Changes to a minibinder against a Lactobacillaceae tail assembly chaperone

Target, the tail assembly chaperone from Lactobacillaceae: MLKLDLRNKDGKVEHFQETFVPALKLIEGLKLTPENFPDLDESDWMEKNAEFMASCFEDKSVTKQRILDGVAAWDFNKVFNTFNQQLFGIDPKKVAASESAEKKH

Starting binder: SKAETIRGSQEYARALERELAKIEDPEIRAALRELIRSVRVNTRLAAKGHMSATALKFFVSHAAPNYKFAVKRILRRQAARNGEPPPN

Computed backbone of the complex, before any changes:
């Protein structure tokens, strides 16, 4: 299941989810690597990542622009990382445990 | 193999720790610590059987460019604060 939370024009957070994502999207996501796109600058990379995330939703209100408008600038990398953890089927409880284990110095 | 991928990721984290020891700028140090943390979190997931080698490679491959982008932003912001021309 994919989950994505996007702030709207009124400042309210809207919740989107996708319960079925074709395996073809995982293949597309795996090709979305810096090795395959070495010339993209940061803004181009952010737009390409937002375009990919939007393409995973059947809900057509979830667009590239909606994502770029609805995610705080300082959260974008985290949102993209969490999105891909969901796409790869990584258990969020295991992610939280691993993050907790690495908090110490 | 998965074991080789995990070992390579562990070696990468150790190499980054050695680079961290050479960096004095606190903003760049913080950005490098975030990269190291990301590599270690994902390496632990893979080592515990919660992530494939393919996924581990994917997450590590994305974390390094994000660090490089963060460094560019830091240096541009510092140059602007000092009235200097932006770095390339």
């Amino acid at each position: 299941m994919l989950k994505l939370d996007l702030r709207n024009k009124d400042g309210k957070v809207e919740h989107f989810q996708e319960t079925f994502v074709p395996a073809l999207k995982l293949i597309e996501g795996l090709k979305l690597t810096p090795e395959n796109f070495p010339d993209l600058d940061e803004s181009d990379w952010m737009e390409k990542n937002a375009e990919f995330m939007a393409s995973c939703f059947e809900d057509k209100s979830v667009t590239k622009q909606r994502i770029l408008d609805g995610v705080a600038a300082w959260d974008f990398n985290k949102v993209f990382n969490t999105f891909n953890q969901q796409l790869f089927g990584i258990d969020p409880k295991k992610v939280a445990a691993s993050e907790s284990a690495e908090k110490k110095h | 193999s998965k074991a080789e991928t995990i070992r390579g990721s562990q070696e990468y984290a150790r190499a980054l720790e050695r680079e961290l020891a050479k960096i004095e700028d606190p903003e760049i140090r913080a950005a490098l610590r975030e990269l190291i943390r990301s590599v270690r979190v994902n390496t632990r997931l893979a080592a515990k059987g919660h992530m494939s080698a393919t996924a581990l490679k994917f997450f590590v491959s994305h974390a390094a460019p994000n660090y490089k982008f963060a460094v560019k932003r830091i240096l541009r912001r510092q140059a602007a604060r000092n009235g200097e021309p932006p770095p390339n």

All structures and shifts in binding described here are computed predictions, not measurements.

Variant 1. The change p.Pro85Gly falls in a loop near the binder's C-terminus, where the proline has no lasting contact with the target. The variant ranks about level with the starting design, which remains the template. Glycine makes no steady contact either, so its extra flexibility probably lies too far from the interface to matter.

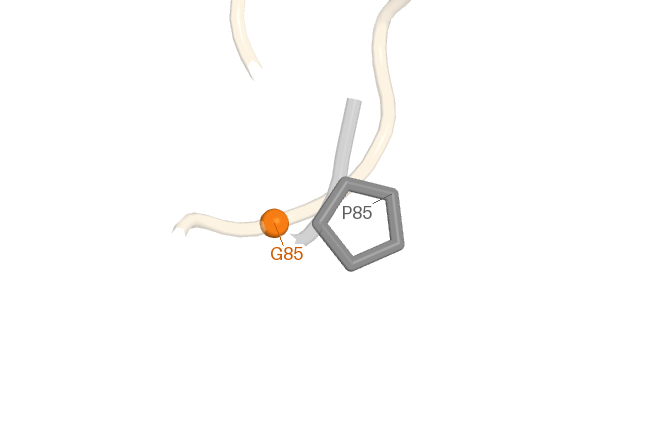
The p.Pro85Gly site, with the old side chain in gray and the new in orange; target residues, blue in close-ups, are too distant to appear. The close-ups each come from a single predicted structure, whose polar contacts are dashed; the text goes by what most predictions agree on, which may be fewer bonds.

Variant 2. In p.Phe59Gln/p.Ser61Tyr, both changes lie in binder helix 3. Phe59 rests against target Asn81, Asn84, Gln85, Phe88 and Ile90, while Ser61 grazes target Thr33 and Pro34. The pair ranks far worse. Gln59 hydrogen-bonds to target Asn81 but gives up the broad packing, and Tyr61 covers Thr33 and Pro34 and hydrogen-bonds to target Glu35. The new polar bonds may be poor compensation for the lost ring, though the two effects cannot be separated.

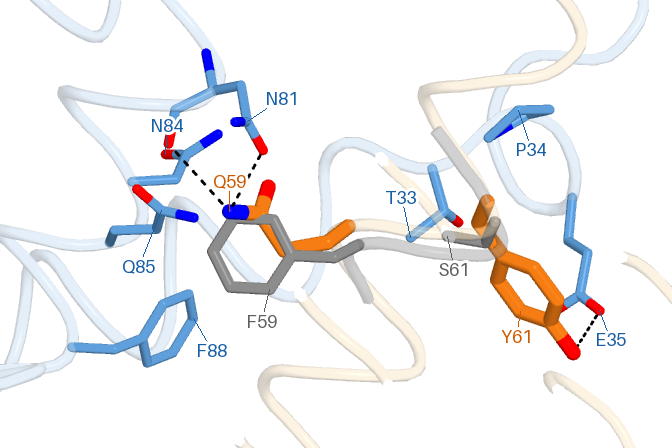
The p.Phe59Gln/p.Ser61Tyr sites with target Thr33, Pro34, Glu35, Asn81, Asn84, Gln85 and Phe88.

Variant 3. Next, p.Thr54Leu/p.Ser61Gln alters the helix 3 threonine that meets target Leu30 and the serine beside target Thr33 and Pro34. The ranking is essentially unchanged. Leu54 still meets Leu30 and Gln61 leans on Thr33, while binder His62 loses target Phe80. Small gains and losses may cancel.

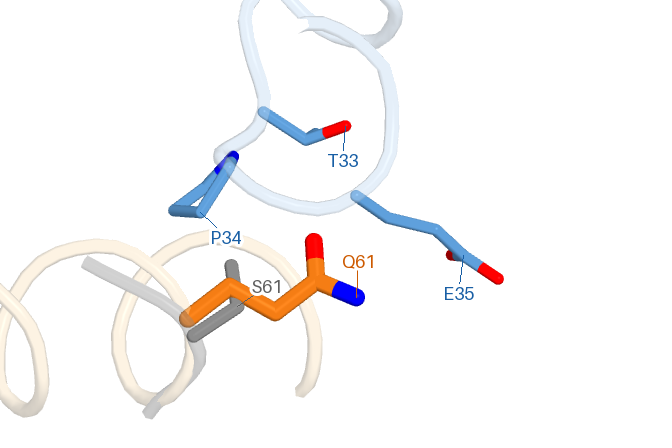
The p.Ser61Gln site with target Thr33, Pro34 and Glu35.

Variant 4. The change p.Arg40Lys replaces a helix 2 arginine lying against target Glu102. It ranks much like the template. Lysine keeps both the contact and the positive charge, which probably explains the tolerance.

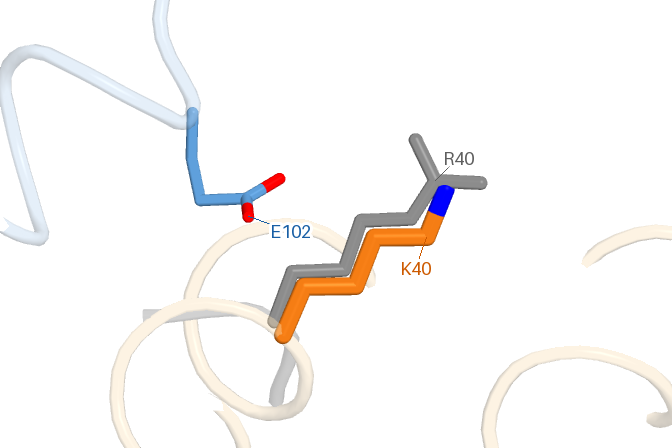
The p.Arg40Lys site with target Glu102.

Variant 5. With p.His62Gln, helix 3 loses a histidine that hydrogen-bonds to the backbone of target Leu32 and touches target Pro34, Trp45 and Phe80. This variant ranks worse. Glutamine preserves the hydrogen bond but none of the packing, which suggests that nonpolar contact matters here and the bond alone is insufficient.

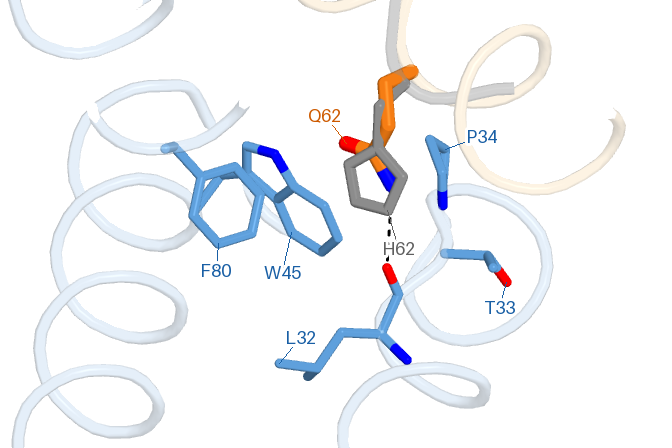
The p.His62Gln site with target Leu32, Thr33, Pro34, Trp45 and Phe80.

Variant 6. In helix 2, p.Arg44Asn shortens a side chain that runs along target Ser98 and Ala101 and forms a salt bridge with target Glu102. No real difference in rank follows. Asn44 retains only a hydrogen bond to Glu102, so the salt bridge appears dispensable, perhaps because water competes for such charged groups.

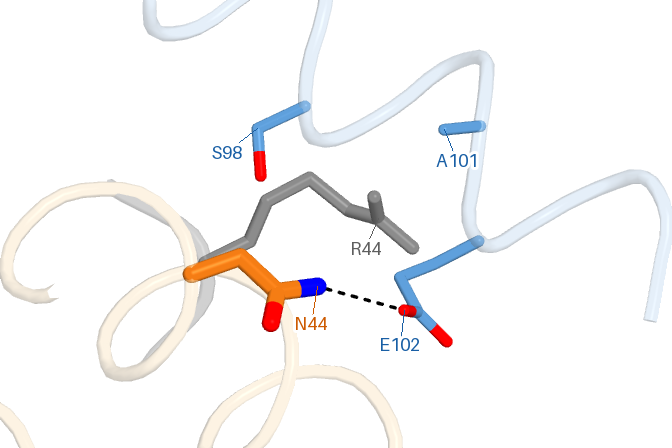
The p.Arg44Asn site with target Ser98, Ala101 and Glu102.

Variant 7. The pair p.Arg44His/p.Leu45Gly changes the same arginine and its neighbour, a leucine seated against target Lys94, Val95 and Ser98. The result ranks far worse. His44 keeps Ser98 and Ala101 without the salt bridge, Gly45 only brushes Ser98, and binder Val41 loses its backbone hydrogen bond to Ser98. Since variant 6 tolerates losing the bridge, suspicion falls on glycine, which removes packing and tends to loosen helices, but it is not tested alone.

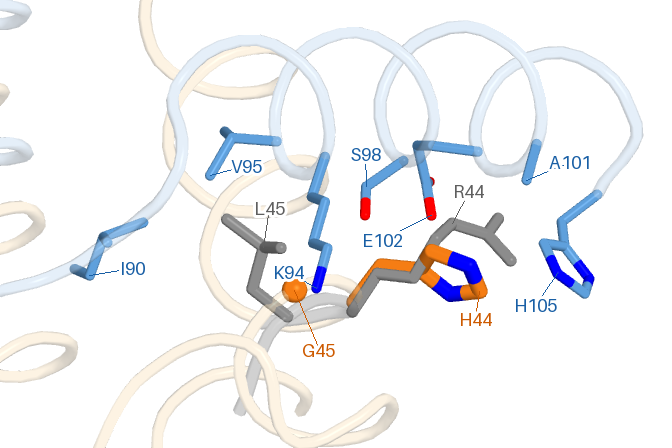
The p.Arg44His/p.Leu45Gly sites with target Ile90, Lys94, Val95, Ser98, Ala101, Glu102 and His105.

Variant 8. In p.Ser61Phe/p.Phe69Arg, the changes affect the lightly engaged serine and a helix 3 ring lying across target Asp41, Glu42 and Trp45. Together they rank far worse than the template. Phe61 reaches target Pro34 and Trp45, while Arg69 turns to target Met46 and hydrogen-bonds to target Asn77. Binder Pro65 loses Pro34, and binder Arg73 loses its salt bridge to Glu42. Either change could be responsible for disturbing this end of the interface.

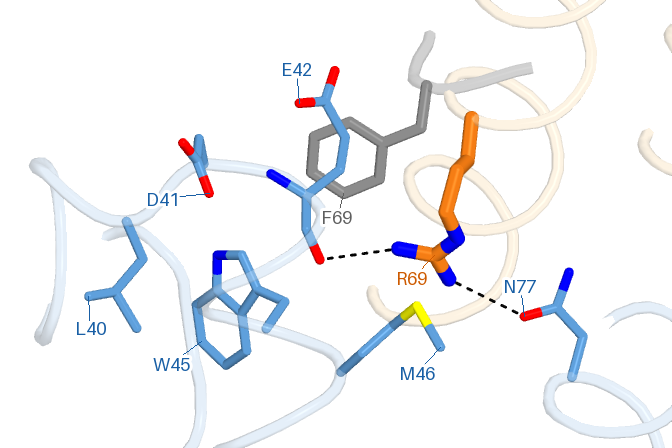
The p.Phe69Arg site with target Leu40, Asp41, Glu42, Trp45, Met46 and Asn77.

Variant 9. The change p.Val41Thr affects a helix 2 valine that touches target Ser98, Glu99 and Glu102 and makes a backbone hydrogen bond with Ser98. The rank holds about steady. Threonine keeps all of this except the Glu102 contact, and its similar branched shape probably suits these polar surroundings equally well.

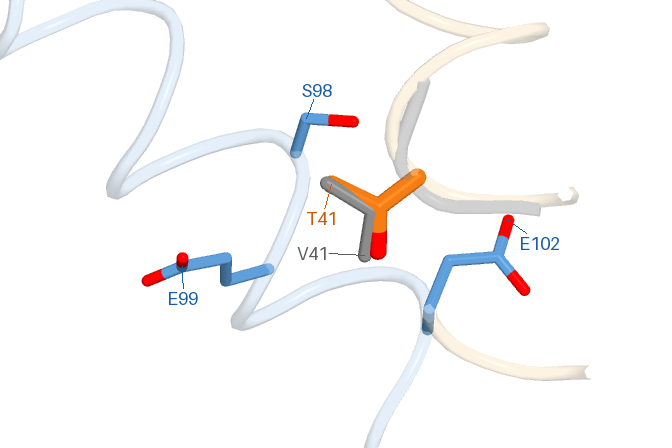
The p.Val41Thr site with target Ser98, Glu99 and Glu102.

Variant 10. Both histidines in p.His50Asp/p.His62Leu touch the target. His50, in the loop between helices 2 and 3, meets target Lys94, and His62 meets target Leu32, Pro34, Trp45 and Phe80. The variant ranks better and becomes the template. Asp50 stays against Lys94, while Leu62 keeps only Phe80. Binder Arg40 gains a salt bridge to target Glu102, and binder Phe58 reaches target Thr33. Aspartate may complement the lysine's charge, and leucine, unlike the glutamine of variant 5, offers Phe80 a nonpolar partner. Neither change can be credited separately.

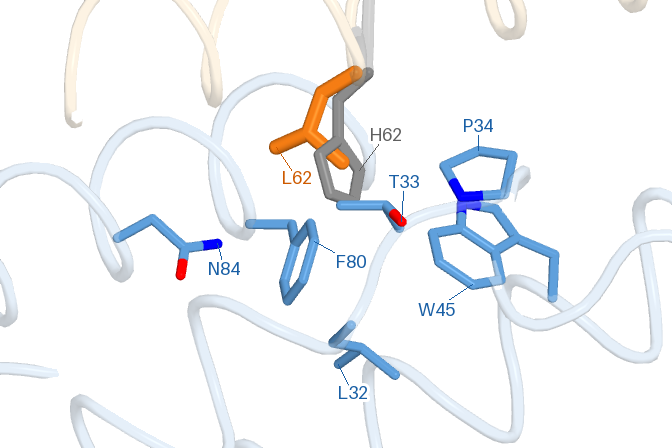
The p.His62Leu site with target Leu32, Thr33, Pro34, Trp45, Phe80 and Asn84.

Variant 11. The changes p.Met51Ile/p.Phe58Trp replace a loop methionine touching target Ile90 and a helix 3 ring set against target Leu30, Thr33, Asn84 and Phe88. This combination ranks far worse than the new template. Ile51 keeps Ile90, and Trp58 trades Thr33 for packing and a backbone hydrogen bond at target Gly29. Binder Phe59 loses target Asn81, and the Arg40 salt bridge disappears. The larger ring may crowd the site, although the branched isoleucine could also contribute.

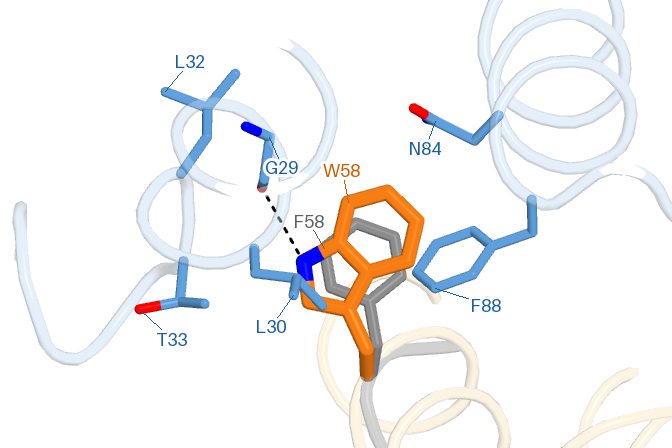
The p.Phe58Trp site with target Gly29, Leu30, Leu32, Thr33, Asn84 and Phe88.

Variant 12. In helix 3, p.Asn66Leu replaces an asparagine that only skims target Trp45 and Asn77. It ranks worse. Leu66 engages target Met46 and Phe80, but binder Leu62 loses Phe80, binder Phe59 loses target Ile90, and binder Phe69 loses target Asp41. The new hydrophobic contact seems to shift the binder at the expense of established ones.

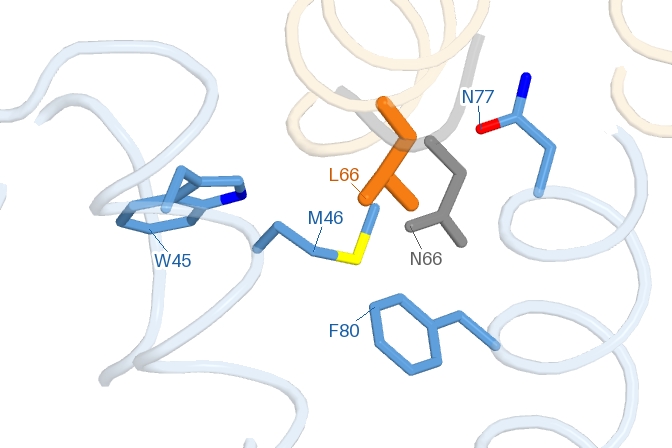
The p.Asn66Leu site with target Trp45, Met46, Asn77 and Phe80, the old binder overlaid on the new pose.

Variant 13. The single change p.Phe59Met removes the ring spanning target Asn81, Asn84, Gln85, Phe88 and Ile90. The variant ranks below the template. Methionine holds the polar residues but misses Phe88 and Ile90, although binder Leu45 picks up the latter. Together with variant 2, this suggests that a broad aromatic face fills the site better than a flexible chain.

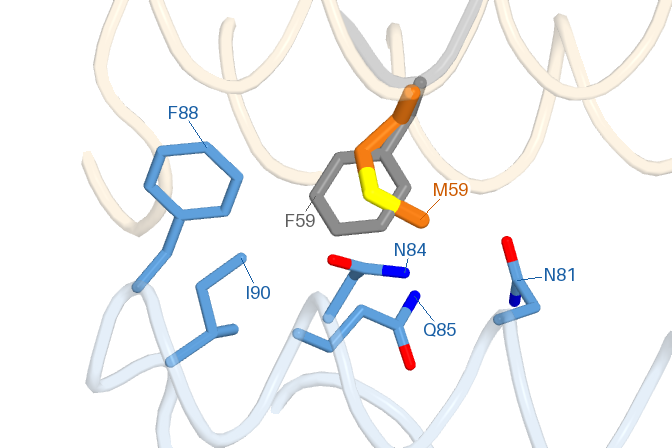
The p.Phe59Met site with target Asn81, Asn84, Gln85, Phe88 and Ile90.

Variant 14. With p.Asp50Glu/p.Asn66Thr, the changes fall on the loop aspartate beside target Lys94 and the asparagine near target Trp45 and Asn77. A worse ranking results. Glu50 forms a salt bridge with Lys94 and Thr66 settles against Asn77, yet binder Phe59 loses target Ile90. That loss also occurs in variant 12, so replacing Asn66 may unsettle the helix, but a cost from Glu50 cannot be excluded.

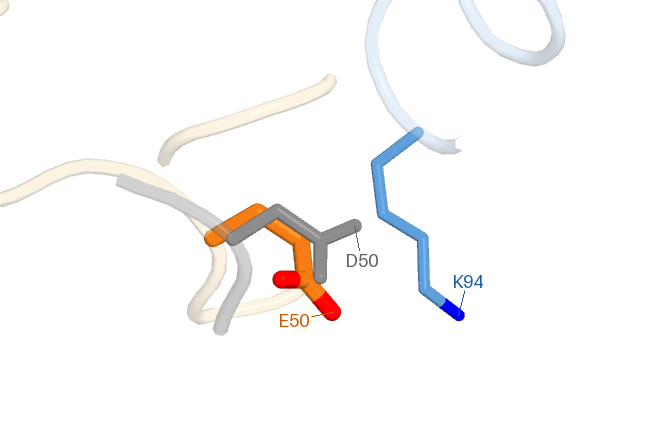
The p.Asp50Glu site with target Lys94.

Variant 15. The change p.Phe69Tyr adds a hydroxyl to the ring that covers target Asp41, Glu42 and Trp45. This ranks worse. Tyr69 keeps Glu42 but leaves Asp41 and Trp45 for target Ser43 and Met46. The binder also loses the contacts of Phe59 with target Ile90 and Pro65 with target Pro34, along with the Arg73 salt bridge. The hydroxyl apparently fits poorly in the original position, and new hydrogen bonds from binder Ser38 and Asn42 do not make up the difference.

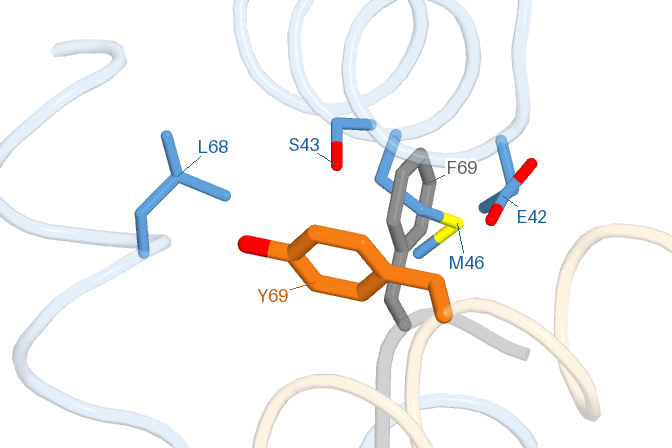
The p.Phe69Tyr site with target Glu42, Ser43, Met46 and Leu68, the old binder overlaid on the new pose.

Variant 16. In p.Arg40Ala/p.Phe69Tyr, the same ring change accompanies trimming of the arginine that pairs with target Glu102. The pair also ranks worse than the template. Ala40 touches Glu102 without a salt bridge, and Tyr69 moves to target Ser43, Met46 and Phe76, with the Arg73 bridge again broken. Tyrosine alone produces a decline in variant 15, so little can be concluded about alanine.

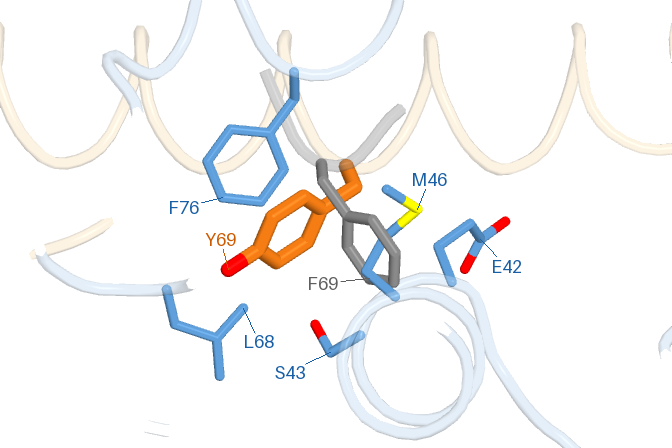
The p.Phe69Tyr site with target Glu42, Ser43, Met46, Leu68 and Phe76, the old binder overlaid on the new pose.

Variant 17. The change p.Leu45Lys puts a charge in place of the helix 2 leucine that meets target Lys94, Val95 and Ser98. It ranks far worse. The predicted complex is too uncertain for new contacts to be assigned. A positive charge beside Lys94 and the nonpolar Val95 is plausibly unfavorable, and both this result and variant 7 fit a need for hydrophobic bulk.

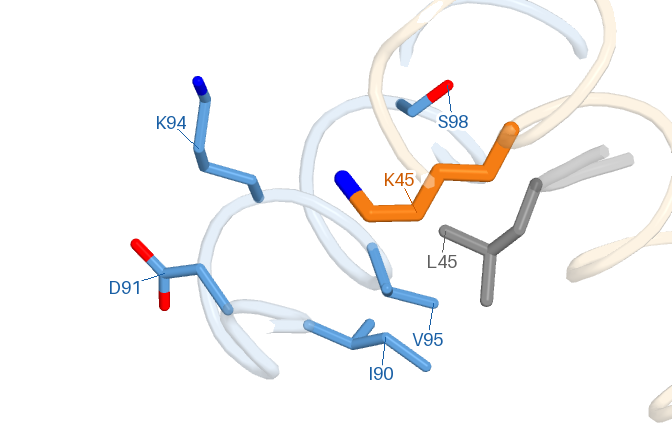
The p.Leu45Lys site with target Ile90, Asp91, Lys94, Val95 and Ser98.

Variant 18. The pair p.Phe59Met/p.Ser61Glu replaces the ring that reaches from target Asn81 to Ile90 and the serine at the edge of target Thr33 and Pro34. Its rank is worse than the template's. Met59 touches target Phe88 this time but still misses Ile90, and Glu61 makes only slight contact. As in variant 13, losing the ring is the likely cost, with no evident rescue by glutamate.

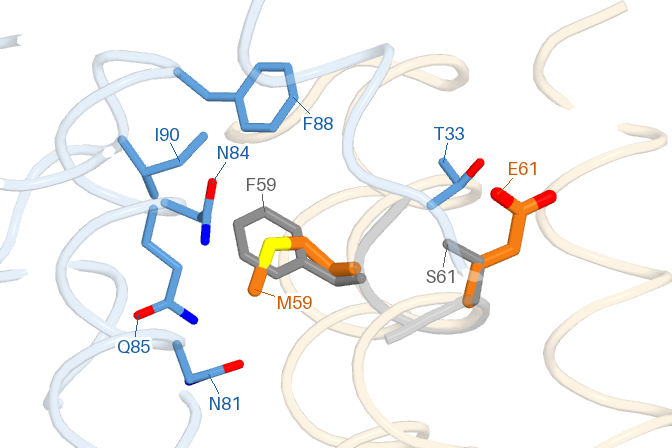
The p.Phe59Met/p.Ser61Glu sites with target Thr33, Asn81, Asn84, Gln85, Phe88 and Ile90.

Variant 19. The change p.Pro65Leu replaces a proline within helix 3 that touches target Pro34. The variant ranks better and becomes the template. Leu65 keeps Pro34 and extends to target Trp45, which position 62 stopped touching in variant 10. The gain probably comes from this added nonpolar contact, and perhaps from restoring a helical backbone hydrogen bond that proline cannot donate.

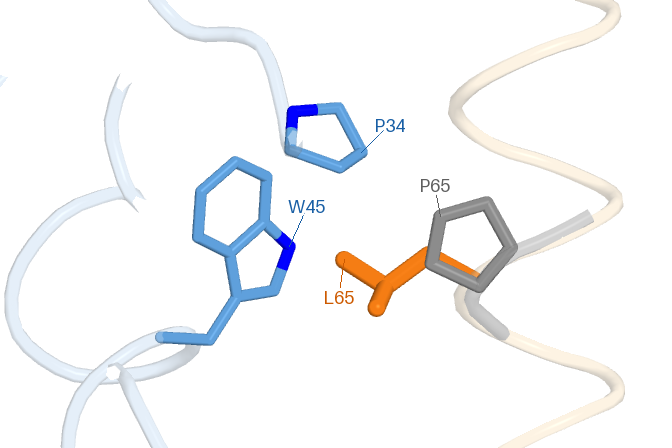
The p.Pro65Leu site with target Pro34 and Trp45.

Variant 19 is the best design overall, carrying p.His50Asp/p.His62Leu/p.Pro65Leu. It ranks far better than the starting binder in predicted binding, and its interface is modelled with confidence.

Final binder: SKAETIRGSQEYARALERELAKIEDPEIRAALRELIRSVRVNTRLAAKGDMSATALKFFVSLAALNYKFAVKRILRRQAARNGEPPPN

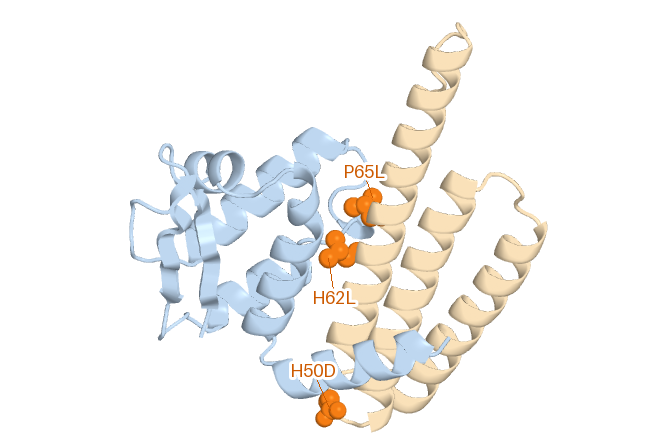
The whole final complex, with the target in pale blue, the binder in pale orange and the side chains that differ from the start as orange spheres.

For this target, the predictions favor a nonpolar face along binder helix 3. They favor phenylalanine at 59, against target Phe88, Ile90 and their polar neighbours, and at 69, against target Asp41, Glu42 and Trp45. Phe58, beside target Asn84 and Phe88, also seems worth keeping, although its replacement is tested only in a pair. Leucine suits position 65, over target Pro34 and Trp45. Leu62 against target Phe80 and Asp50 beside target Lys94 are supported as a combination. In helix 2, the predictions favor retaining hydrophobic Leu45 against target Lys94 and Val95, while positions 40, 41 and 44 accept lysine, threonine and asparagine, respectively.

The predictions disfavor lysine at binder position 45, methionine at 59, glutamine at 62, leucine at 66 and tyrosine at 69. Glycine at 45, tryptophan at 58, glutamine at 59, aromatic rings at 61 and arginine at 69 are suspect on the evidence of paired changes only. Throughout, extra hydrogen bonds or salt bridges bring no predicted benefit when they come at the cost of established packing.